Client: A tryptophan sits among the charged side chains of one helix at the site I'm interested in. It belongs to a DUF222 domain-containing protein from Nocardia, and this sequence may be just one domain of it: MHADVDHLFLTRAEIGALSELLGEVPALIEELAIVETRQARRQPRGHMPLCRTHPGSRPPVHMGAFLAAEALRNELGGWIRLVCEQRAVPVPAVDDLASAAKWLRRHVYSLATTEGVEGAYSGIWAAVADCRREVDLPPDDEIHVSPAQLTAANNSIVTAYQVAKIAAKLGPPGQGLNRDRVQYLKKVGAIHAVARDGDTHFFRLGDVLVAHATRQRGSAA

My starting design is a three-helix minibinder of 64 residues: DYEIRMMIELTKMKNSKEAEEFLSRQFDEIRENREKYSPKELREKYKQLYNAKRNYYFISFLLS

Predicted starting complex, target first:
Amino acid sequence: MHADVDHLFLTRAEIGALSELLGEVPALIEELAIVETRQARRQPRGHMPLCRTHPGSRPPVHMGAFLAAEALRNELGGWIRLVCEQRAVPVPAVDDLASAAKWLRRHVYSLATTEGVEGAYSGIWAAVADCRREVDLPPDDEIHVSPAQLTAANNSIVTAYQVAKIAAKLGPPGQGLNRDRVQYLKKVGAIHAVARDGDTHFFRLGDVLVAHATRQRGSAA
Amino acid sequence: DYEIRMMIELTKMKNSKEAEEFLSRQFDEIRENREKYSPKELREKYKQLYNAKRNYYFISFLLS
Repeated sequence: MHADVDHLFLTRAEIGALSELLGEVPALIEELAIVETRQARRQPRGHMPLCRTHPGSRPPVHMGAFLAAEALRNELGGWIRLVCEQRAVPVPAVDDLASAAKWLRRHVYSLATTEGVEGAYSGIWAAVADCRREVDLPPDDEIHVSPAQLTAANNSIVTAYQVAKIAAKLGPPGQGLNRDRVQYLKKVGAIHAVARDGDTHFFRLGDVLVAHATRQRGSAA
Repeated sequence: DYEIRMMIELTKMKNSKEAEEFLSRQFDEIRENREKYSPKELREKYKQLYNAKRNYYFISFLLS
């Protein structure tokens, strides 16, 4: 199949929409950086005052902004690599989001003629939408959990040791969640390892959290 | 599954420098073997490796 003759793998409407979407990224990243830096203040919750006047159990908002930015960076990076590798040209040194978006916009027709690109518009759109959602969230003095944080947490692959170490940072869902609890949930079949490396078992964090929340909650003991 | 294997390997890394060197080698391996992949397989490989990278940063953030 000759890409230059018959196959735009994106419609012209999609190409135009994608070009416009990519053009929005530089300004969005500046807004997102403001959110990240405003919230990247000094101390973690491990230095909580004895008076317990601070908002208690919620992860900081800046984590969601960071995750959304990383998802967008990775989405753009993946498409840049696909375009370059199919054309046997070097991958450009575009480490920052703005440069990556500008590169793809400049090469949007190369992207449109790249086999395998069918999910690019929707993938980039979703990643940009997640970044906009983080920018639009209330100030970090209000408690919230972003969809990006929820998705990242639920799909994370972790050991029982790692679960135990992050439990305190999960807030109420993490209460009582330790290495022995994870081993118990595995023993009774409430969770299953998704992989094993030697004697170390790996779990999907979302499975652990659901099982922890539902198992033996009715017990007063 | 390549994504899960990459996530597992990343959990073994002592620090972000080791993780970034590992990721760099994995990206290089995909590039060096690109002729073995259809375009869809190549895109899927990149997506899987990027997902593992994101997972690593998320867990590292929580553990810090």

Consultant: All the structures and outcomes I describe are computed, and none is measured. Mutated residues are the binder's, and their partners are the target's. Each round is compared with the baseline, the best design so far.

Client: Round one changes tyrosine 46 to valine and tyrosine 50 to serine in the third helix. Tyr46 rests against Arg81 and Glu85, while Tyr50 lies over Gly77 and Gly78 and hydrogen-bonds to Asn74 and Arg81. Better or worse?

Consultant: Predicted binding is worse, with no reliable placement on the target. Removing both rings may leave too little covering that helix.

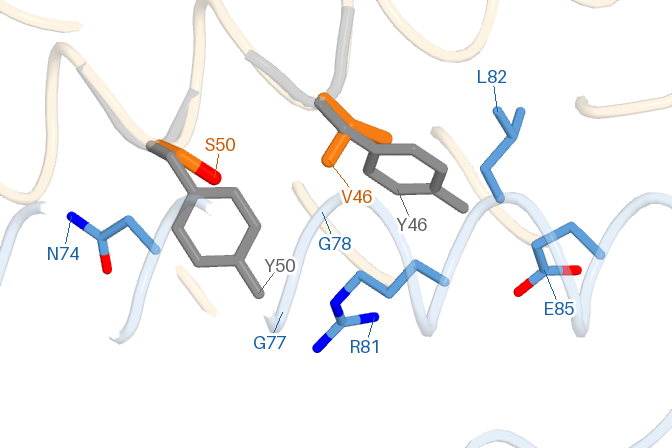
Tyrosine 46 to valine and tyrosine 50 to serine, overlaid on the baseline pose near Asn74, Arg81 and Glu85, with old side chains gray, new ones orange and target residues blue. Only one of the repeated predictions is pictured each time, with dashes for its possible hydrogen bonds; the description keeps to bonds found in a majority of the models.

Client: Is phenylalanine 27 to asparagine, with asparagine 55 to phenylalanine, a gain or a loss? Phe27 touches Arg81, and Asn55 hydrogen-bonds to Ser156 and the Ile157 backbone.

Consultant: A large predicted loss, leaving the pose uncertain. Phenylalanine's ring cannot make those hydrogen bonds, though either mutation could be responsible.

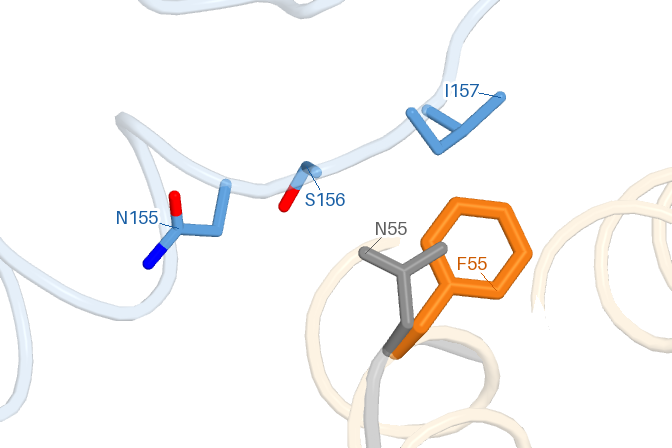
Asparagine 55 to phenylalanine, overlaid on the baseline pose beside Ser156 and Ile157.

Client: Do methionine 7 to phenylalanine and leucine 42 to phenylalanine raise or lower binding? The old residues meet Ile157 and Leu82, respectively.

Consultant: They lower it sharply in the prediction, and no convincing complex forms. Rigid rings may be too bulky at one or both spots.

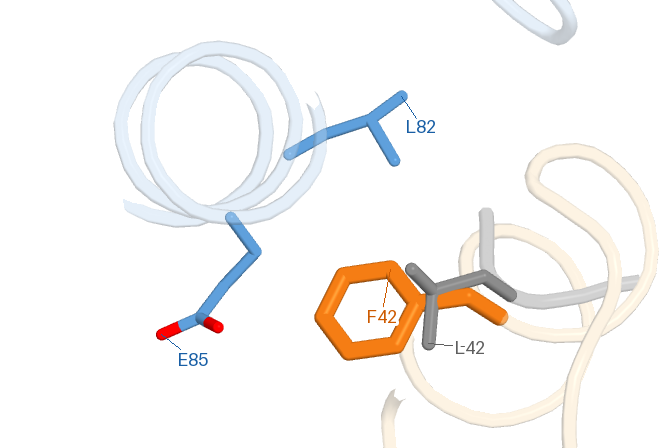
Leucine 42 to phenylalanine near Leu82 and Glu85.

Client: How about methionine 7 to isoleucine, at Ile157, with tyrosine 46 to phenylalanine, at Arg81 and Glu85?

Consultant: Expected binding drops, with no dependable pose. Tyrosine's hydroxyl may suit those charged neighbors, but the isoleucine could equally be the cause.

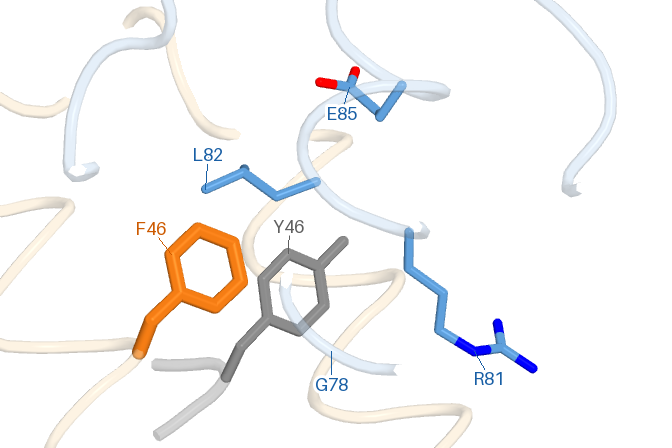
Tyrosine 46 to phenylalanine near Arg81 and Glu85.

Client: Next are tyrosine 50 to glutamine, by Asn74 and Arg81, and isoleucine 59 to threonine, which contacts Ser156 and Val158.

Consultant: A computed loss, and the binder's position is unresolved. Threonine is plausibly a poorer hydrophobic partner for Val158, although its effect isn't isolated.

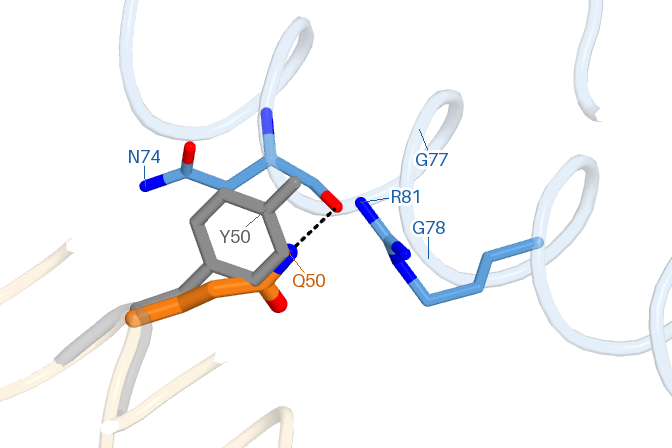
Tyrosine 50 to glutamine near Asn74, Gly78 and Arg81.

Client: What do isoleucine 8 to valine and tyrosine 57 to arginine do? Ile8 touches Asp197 and Phe202 on the target's strands, and Tyr57 leans on Phe66.

Consultant: They raise predicted binding, and both enter the baseline. Val8 keeps Phe202. Arg57 keeps Phe66 and adds a salt bridge to Glu70, which may outweigh its closeness to the positive Arg73.

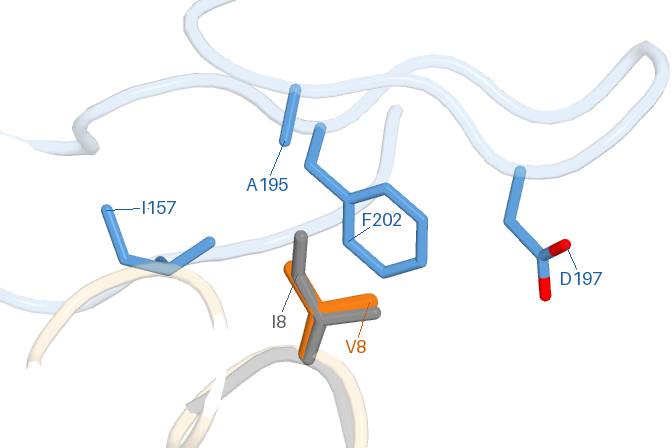
Isoleucine 8 to valine near Asp197 and Phe202.

Client: Now asparagine 55 to glutamine and phenylalanine 58 to leucine. In this baseline, Asn55 bonds to the Asn155 backbone, and Phe58 nestles among Met63, Leu67, Ala152 and Ala153.

Consultant: Modelled binding is worse. The longer Gln55 bonds to the Ala152 backbone instead, while Leu58 loses Ala152, suggesting that it fills this hydrophobic patch less well.

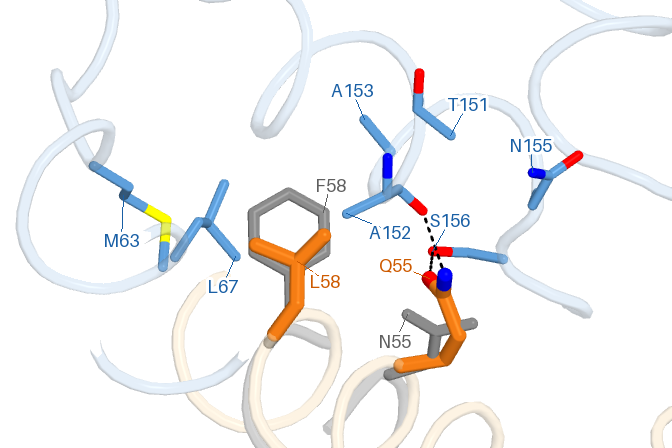
Asparagine 55 to glutamine and phenylalanine 58 to leucine near Leu67, Ala152 and Asn155.

Client: And arginine 34 to glutamine with leucine 62 to isoleucine? Arg34 bonds to the Glu85 backbone. Leu62 touches Val61, Met63 and Ile166, and its backbone bonds to Lys169.

Consultant: A heavy predicted loss, without a trustworthy pose. Losing positive charge beside Glu85 could matter, as could branching close to the helix backbone at 62.

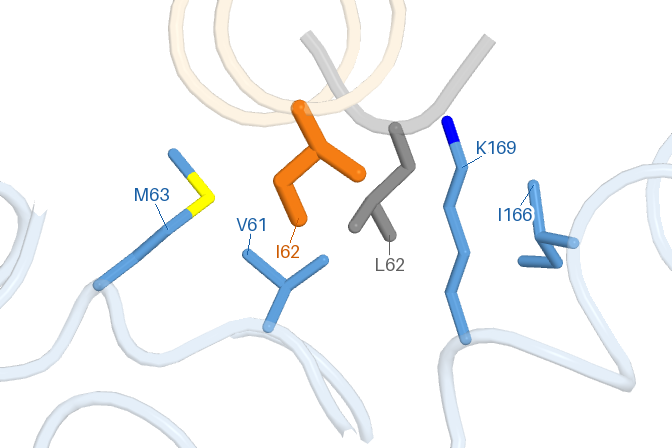
Leucine 62 to isoleucine, overlaid on the baseline pose near Met63, Ile166 and Lys169.

Client: Take proline 39 to phenylalanine, which sits against Gln86 and Glu115, and phenylalanine 58 to tyrosine, in the patch around Leu67.

Consultant: That lowers expected binding. Phe39 also reaches Leu82, Thr114 and Gly116, while Tyr58 trades Ala152 for Phe66. The broader contact doesn't explain the drop, but a hydroxyl may be unwelcome in that greasy patch.

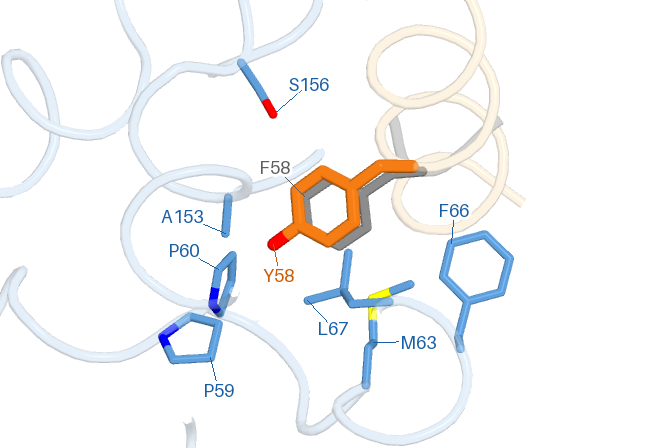
Phenylalanine 58 to tyrosine near Met63, Phe66 and Leu67.

Client: Arginine 43 to threonine and tyrosine 50 to threonine? Arg43 lies against Trp79 and Leu82, and Tyr50 still spans Asn74 to Arg81.

Consultant: Far worse by prediction, with no settled pose. Threonine may be too short to reach Trp79, and two threonines could also weaken the binder's helix.

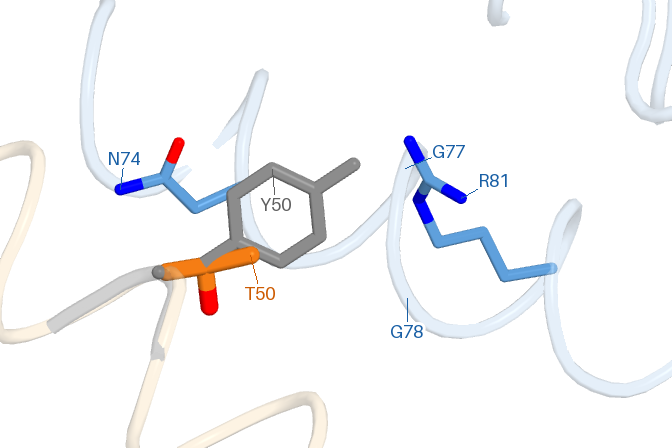
Tyrosine 50 to threonine, overlaid on the baseline pose near Asn74 and Arg81.

Client: Gain or loss for arginine 31 to glutamate and leucine 42 to alanine? They start against Glu85 and Leu82, respectively.

Consultant: A modelled loss. Glu31 forms a salt bridge with Arg81, but Ala42 only grazes Leu82 and Glu85. The new charge pair perhaps cannot repay the lost hydrophobic packing.

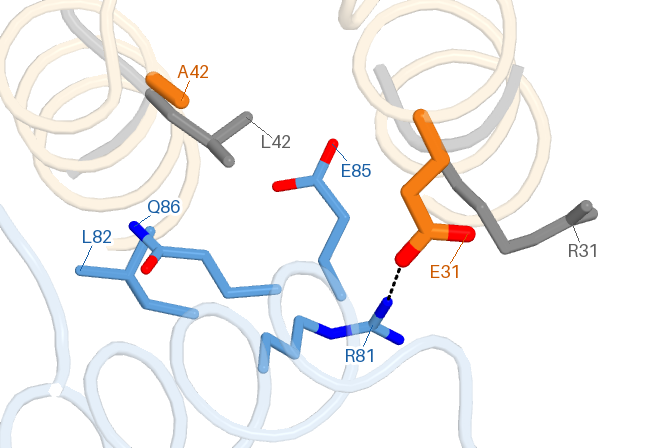
Arginine 31 to glutamate and leucine 42 to alanine near Arg81, Leu82 and Glu85.

Client: What about phenylalanine 27 to alanine, at Arg81, and phenylalanine 61 to leucine, at the target's Val61 and Met63?

Consultant: They lower computed binding greatly, and the docking is unreliable. Both Phe27 replacements fare badly, hinting that its ring matters, though neither comes alone.

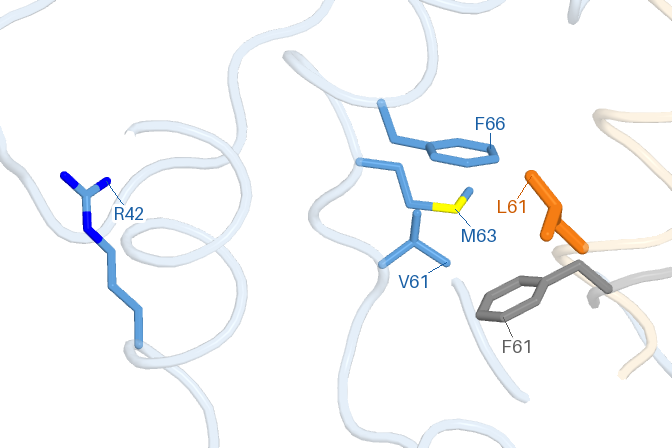
Phenylalanine 61 to leucine near the target's Val61 and Met63.

Client: Then leucine 62 to glutamine and leucine 63 to phenylalanine. Leu62 touches Val61, Met63 and Ile166, and Leu63 touches Gln162, Lys165 and Ile166.

Consultant: Predicted binding drops. Gln62 keeps Ile166 and the backbone bond to Lys169 but loses Val61 and Met63, while Phe63 loses Ile166. Leucines seem to fit this nonpolar surface better.

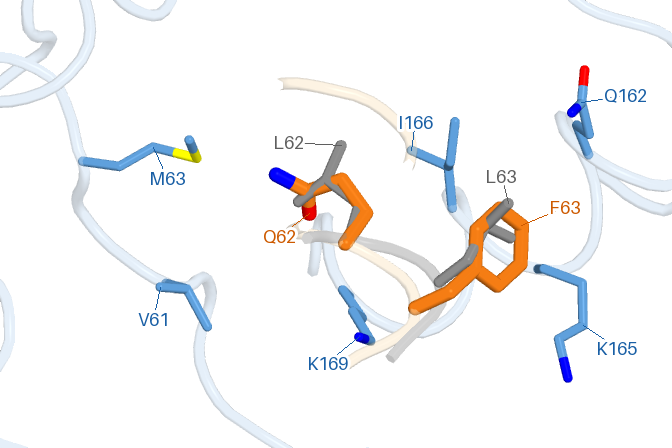
Leucine 62 to glutamine and leucine 63 to phenylalanine near Met63, Lys165 and Ile166.

Client: Consider methionine 7 to glutamine, against Ile157, and tyrosine 50 to glycine, where the ring covers Gly77, Gly78 and Arg81.

Consultant: A predicted gain, so both join the baseline. Gln7 stays against Ile157 and hydrogen-bonds to the backbones of Asn155 and Ile157. Gly50 keeps only its backbone bond to Asn74. The glutamine's bonds may drive the gain, and the tyrosine ring appears dispensable here.

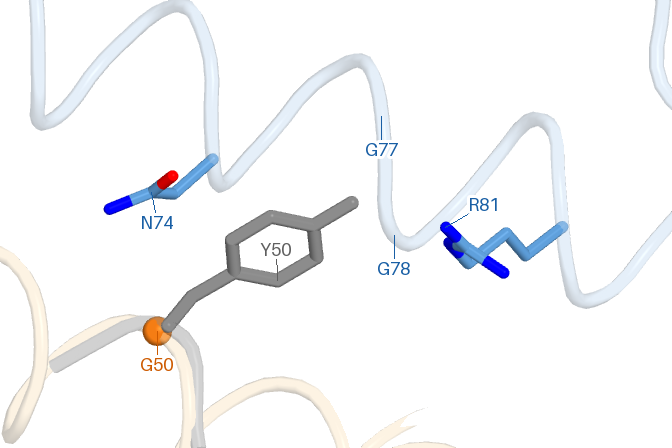
Tyrosine 50 to glycine near Asn74, Gly78 and Arg81.

Client: What follows from arginine 31 to glutamine and arginine 54 to methionine? Arg31 now sits near the like-charged Arg81, and Arg54 rests on Glu70.

Consultant: Expected binding is preserved, so the baseline stands. Gln31 touches Glu85, and Met54 covers Glu70 and Ala71, but Arg57 leaves Phe66. These small shifts may cancel.

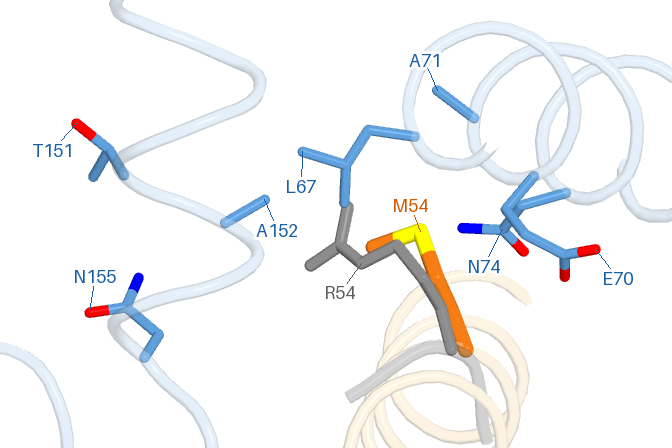
Arginine 54 to methionine near Glu70 and Ala71.

Client: Better or worse with arginine 57 to tyrosine and phenylalanine 58 to methionine? Arg57 touches Phe66 and pairs with Glu70, and Phe58 occupies its hydrophobic patch.

Consultant: Neither, it's predicted to be about the same, and the baseline stays. Tyr57 touches both partners without the salt bridge, so that bond seems optional. Met58 exchanges Met63 for Gln149 but holds Leu67, Ala152 and Ala153, perhaps through its flexibility.

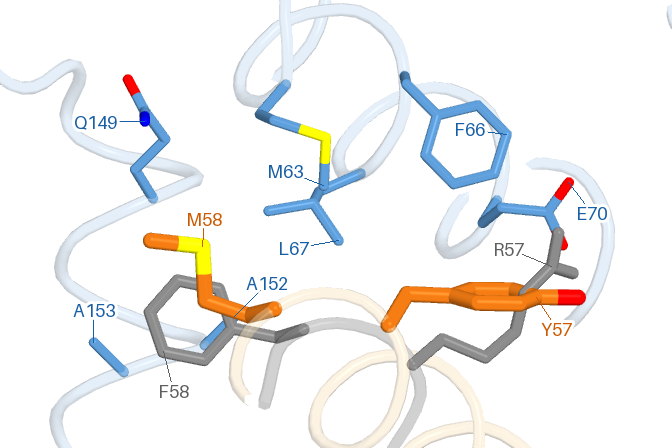
Arginine 57 to tyrosine and phenylalanine 58 to methionine near Leu67, Glu70 and Ala152.

Client: And phenylalanine 58 to isoleucine with leucine 62 to glycine? Both old residues touch Met63, with Phe58 also on Leu67 and Leu62 on Ile166 and Lys169.

Consultant: A large computed loss, with no credible pose. Shrinking both probably strips too much from this hydrophobic surface.

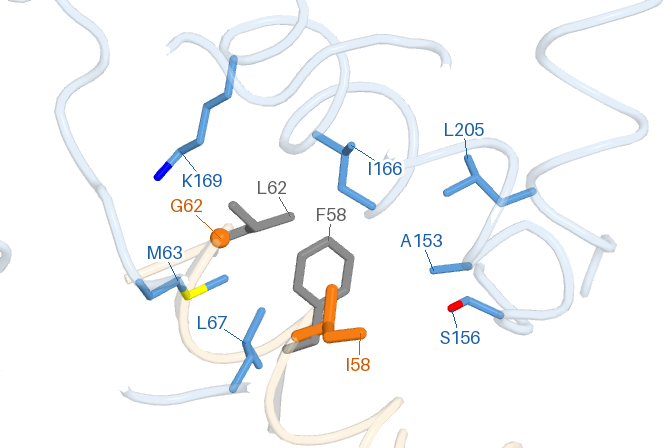
Phenylalanine 58 to isoleucine and leucine 62 to glycine near Met63, Leu67 and Ile166.

Client: What do threonine 11 to isoleucine and arginine 54 to methionine do? Thr11 bonds to the Ile157 backbone and touches Phe202, while Arg54 rests on Glu70.

Consultant: They raise predicted binding, and both are kept. Ile11 gives up the hydrogen bond and packs against Ile157 and Phe202, while Met54 again adds Ala71. The methionine's earlier pairing was neutral, so I suspect the isoleucine's hydrophobic fit, though neither is isolated.

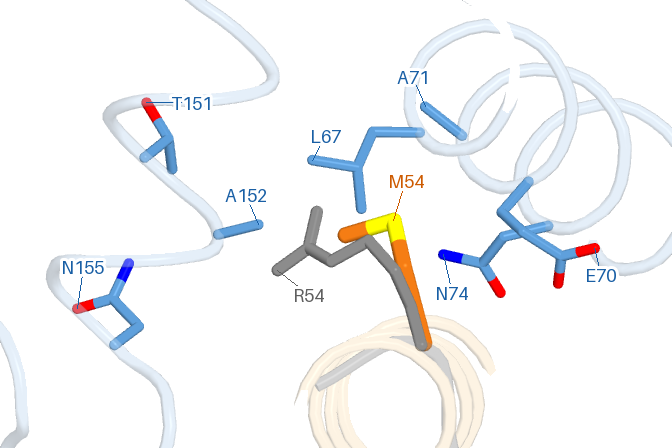
Arginine 54 to methionine near Glu70 and Ala71.

Client: Which design is best overall?

Consultant: That one, predicted to bind far better than the start, with a confidently modelled interface. It carries Gln7, Val8, Ile11, Gly50, Met54 and Arg57: DYEIRMQVELIKMKNSKEAEEFLSRQFDEIRENREKYSPKELREKYKQLGNAKMNYRFISFLLS

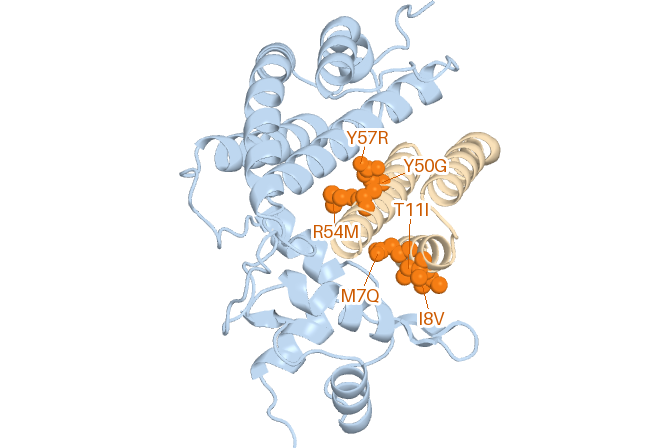
The final complex, with the target pale blue, the binder pale orange and side chains that differ from the start as orange spheres.

Client: So what does this target want?

Consultant: Every round pairs two mutations, so single positions remain inferences. On the binder's first helix, the predictions favor glutamine at 7 for the backbone around Ile157, and aliphatic residues at 8 and 11 for Phe202. Facing the target's Trp79, Arg81, Leu82 and Glu85, they favor retaining Phe27, Arg34, Leu42, Arg43 and Tyr46, while 50 can be glycine.

Further along, they favor methionine at 54 and arginine or tyrosine at 57 by Glu70, asparagine at 55 for the Asn155 backbone, and phenylalanine or methionine at 58 for Leu67 and Ala152. Ile59, Phe61, Leu62 and Leu63 complete the hydrophobic cover from the target's Met63 to Val158 and Ile166. The predictions discourage shrinking these anchors or making them polar, and adding rings at 7, 39, 42, 55 or 63.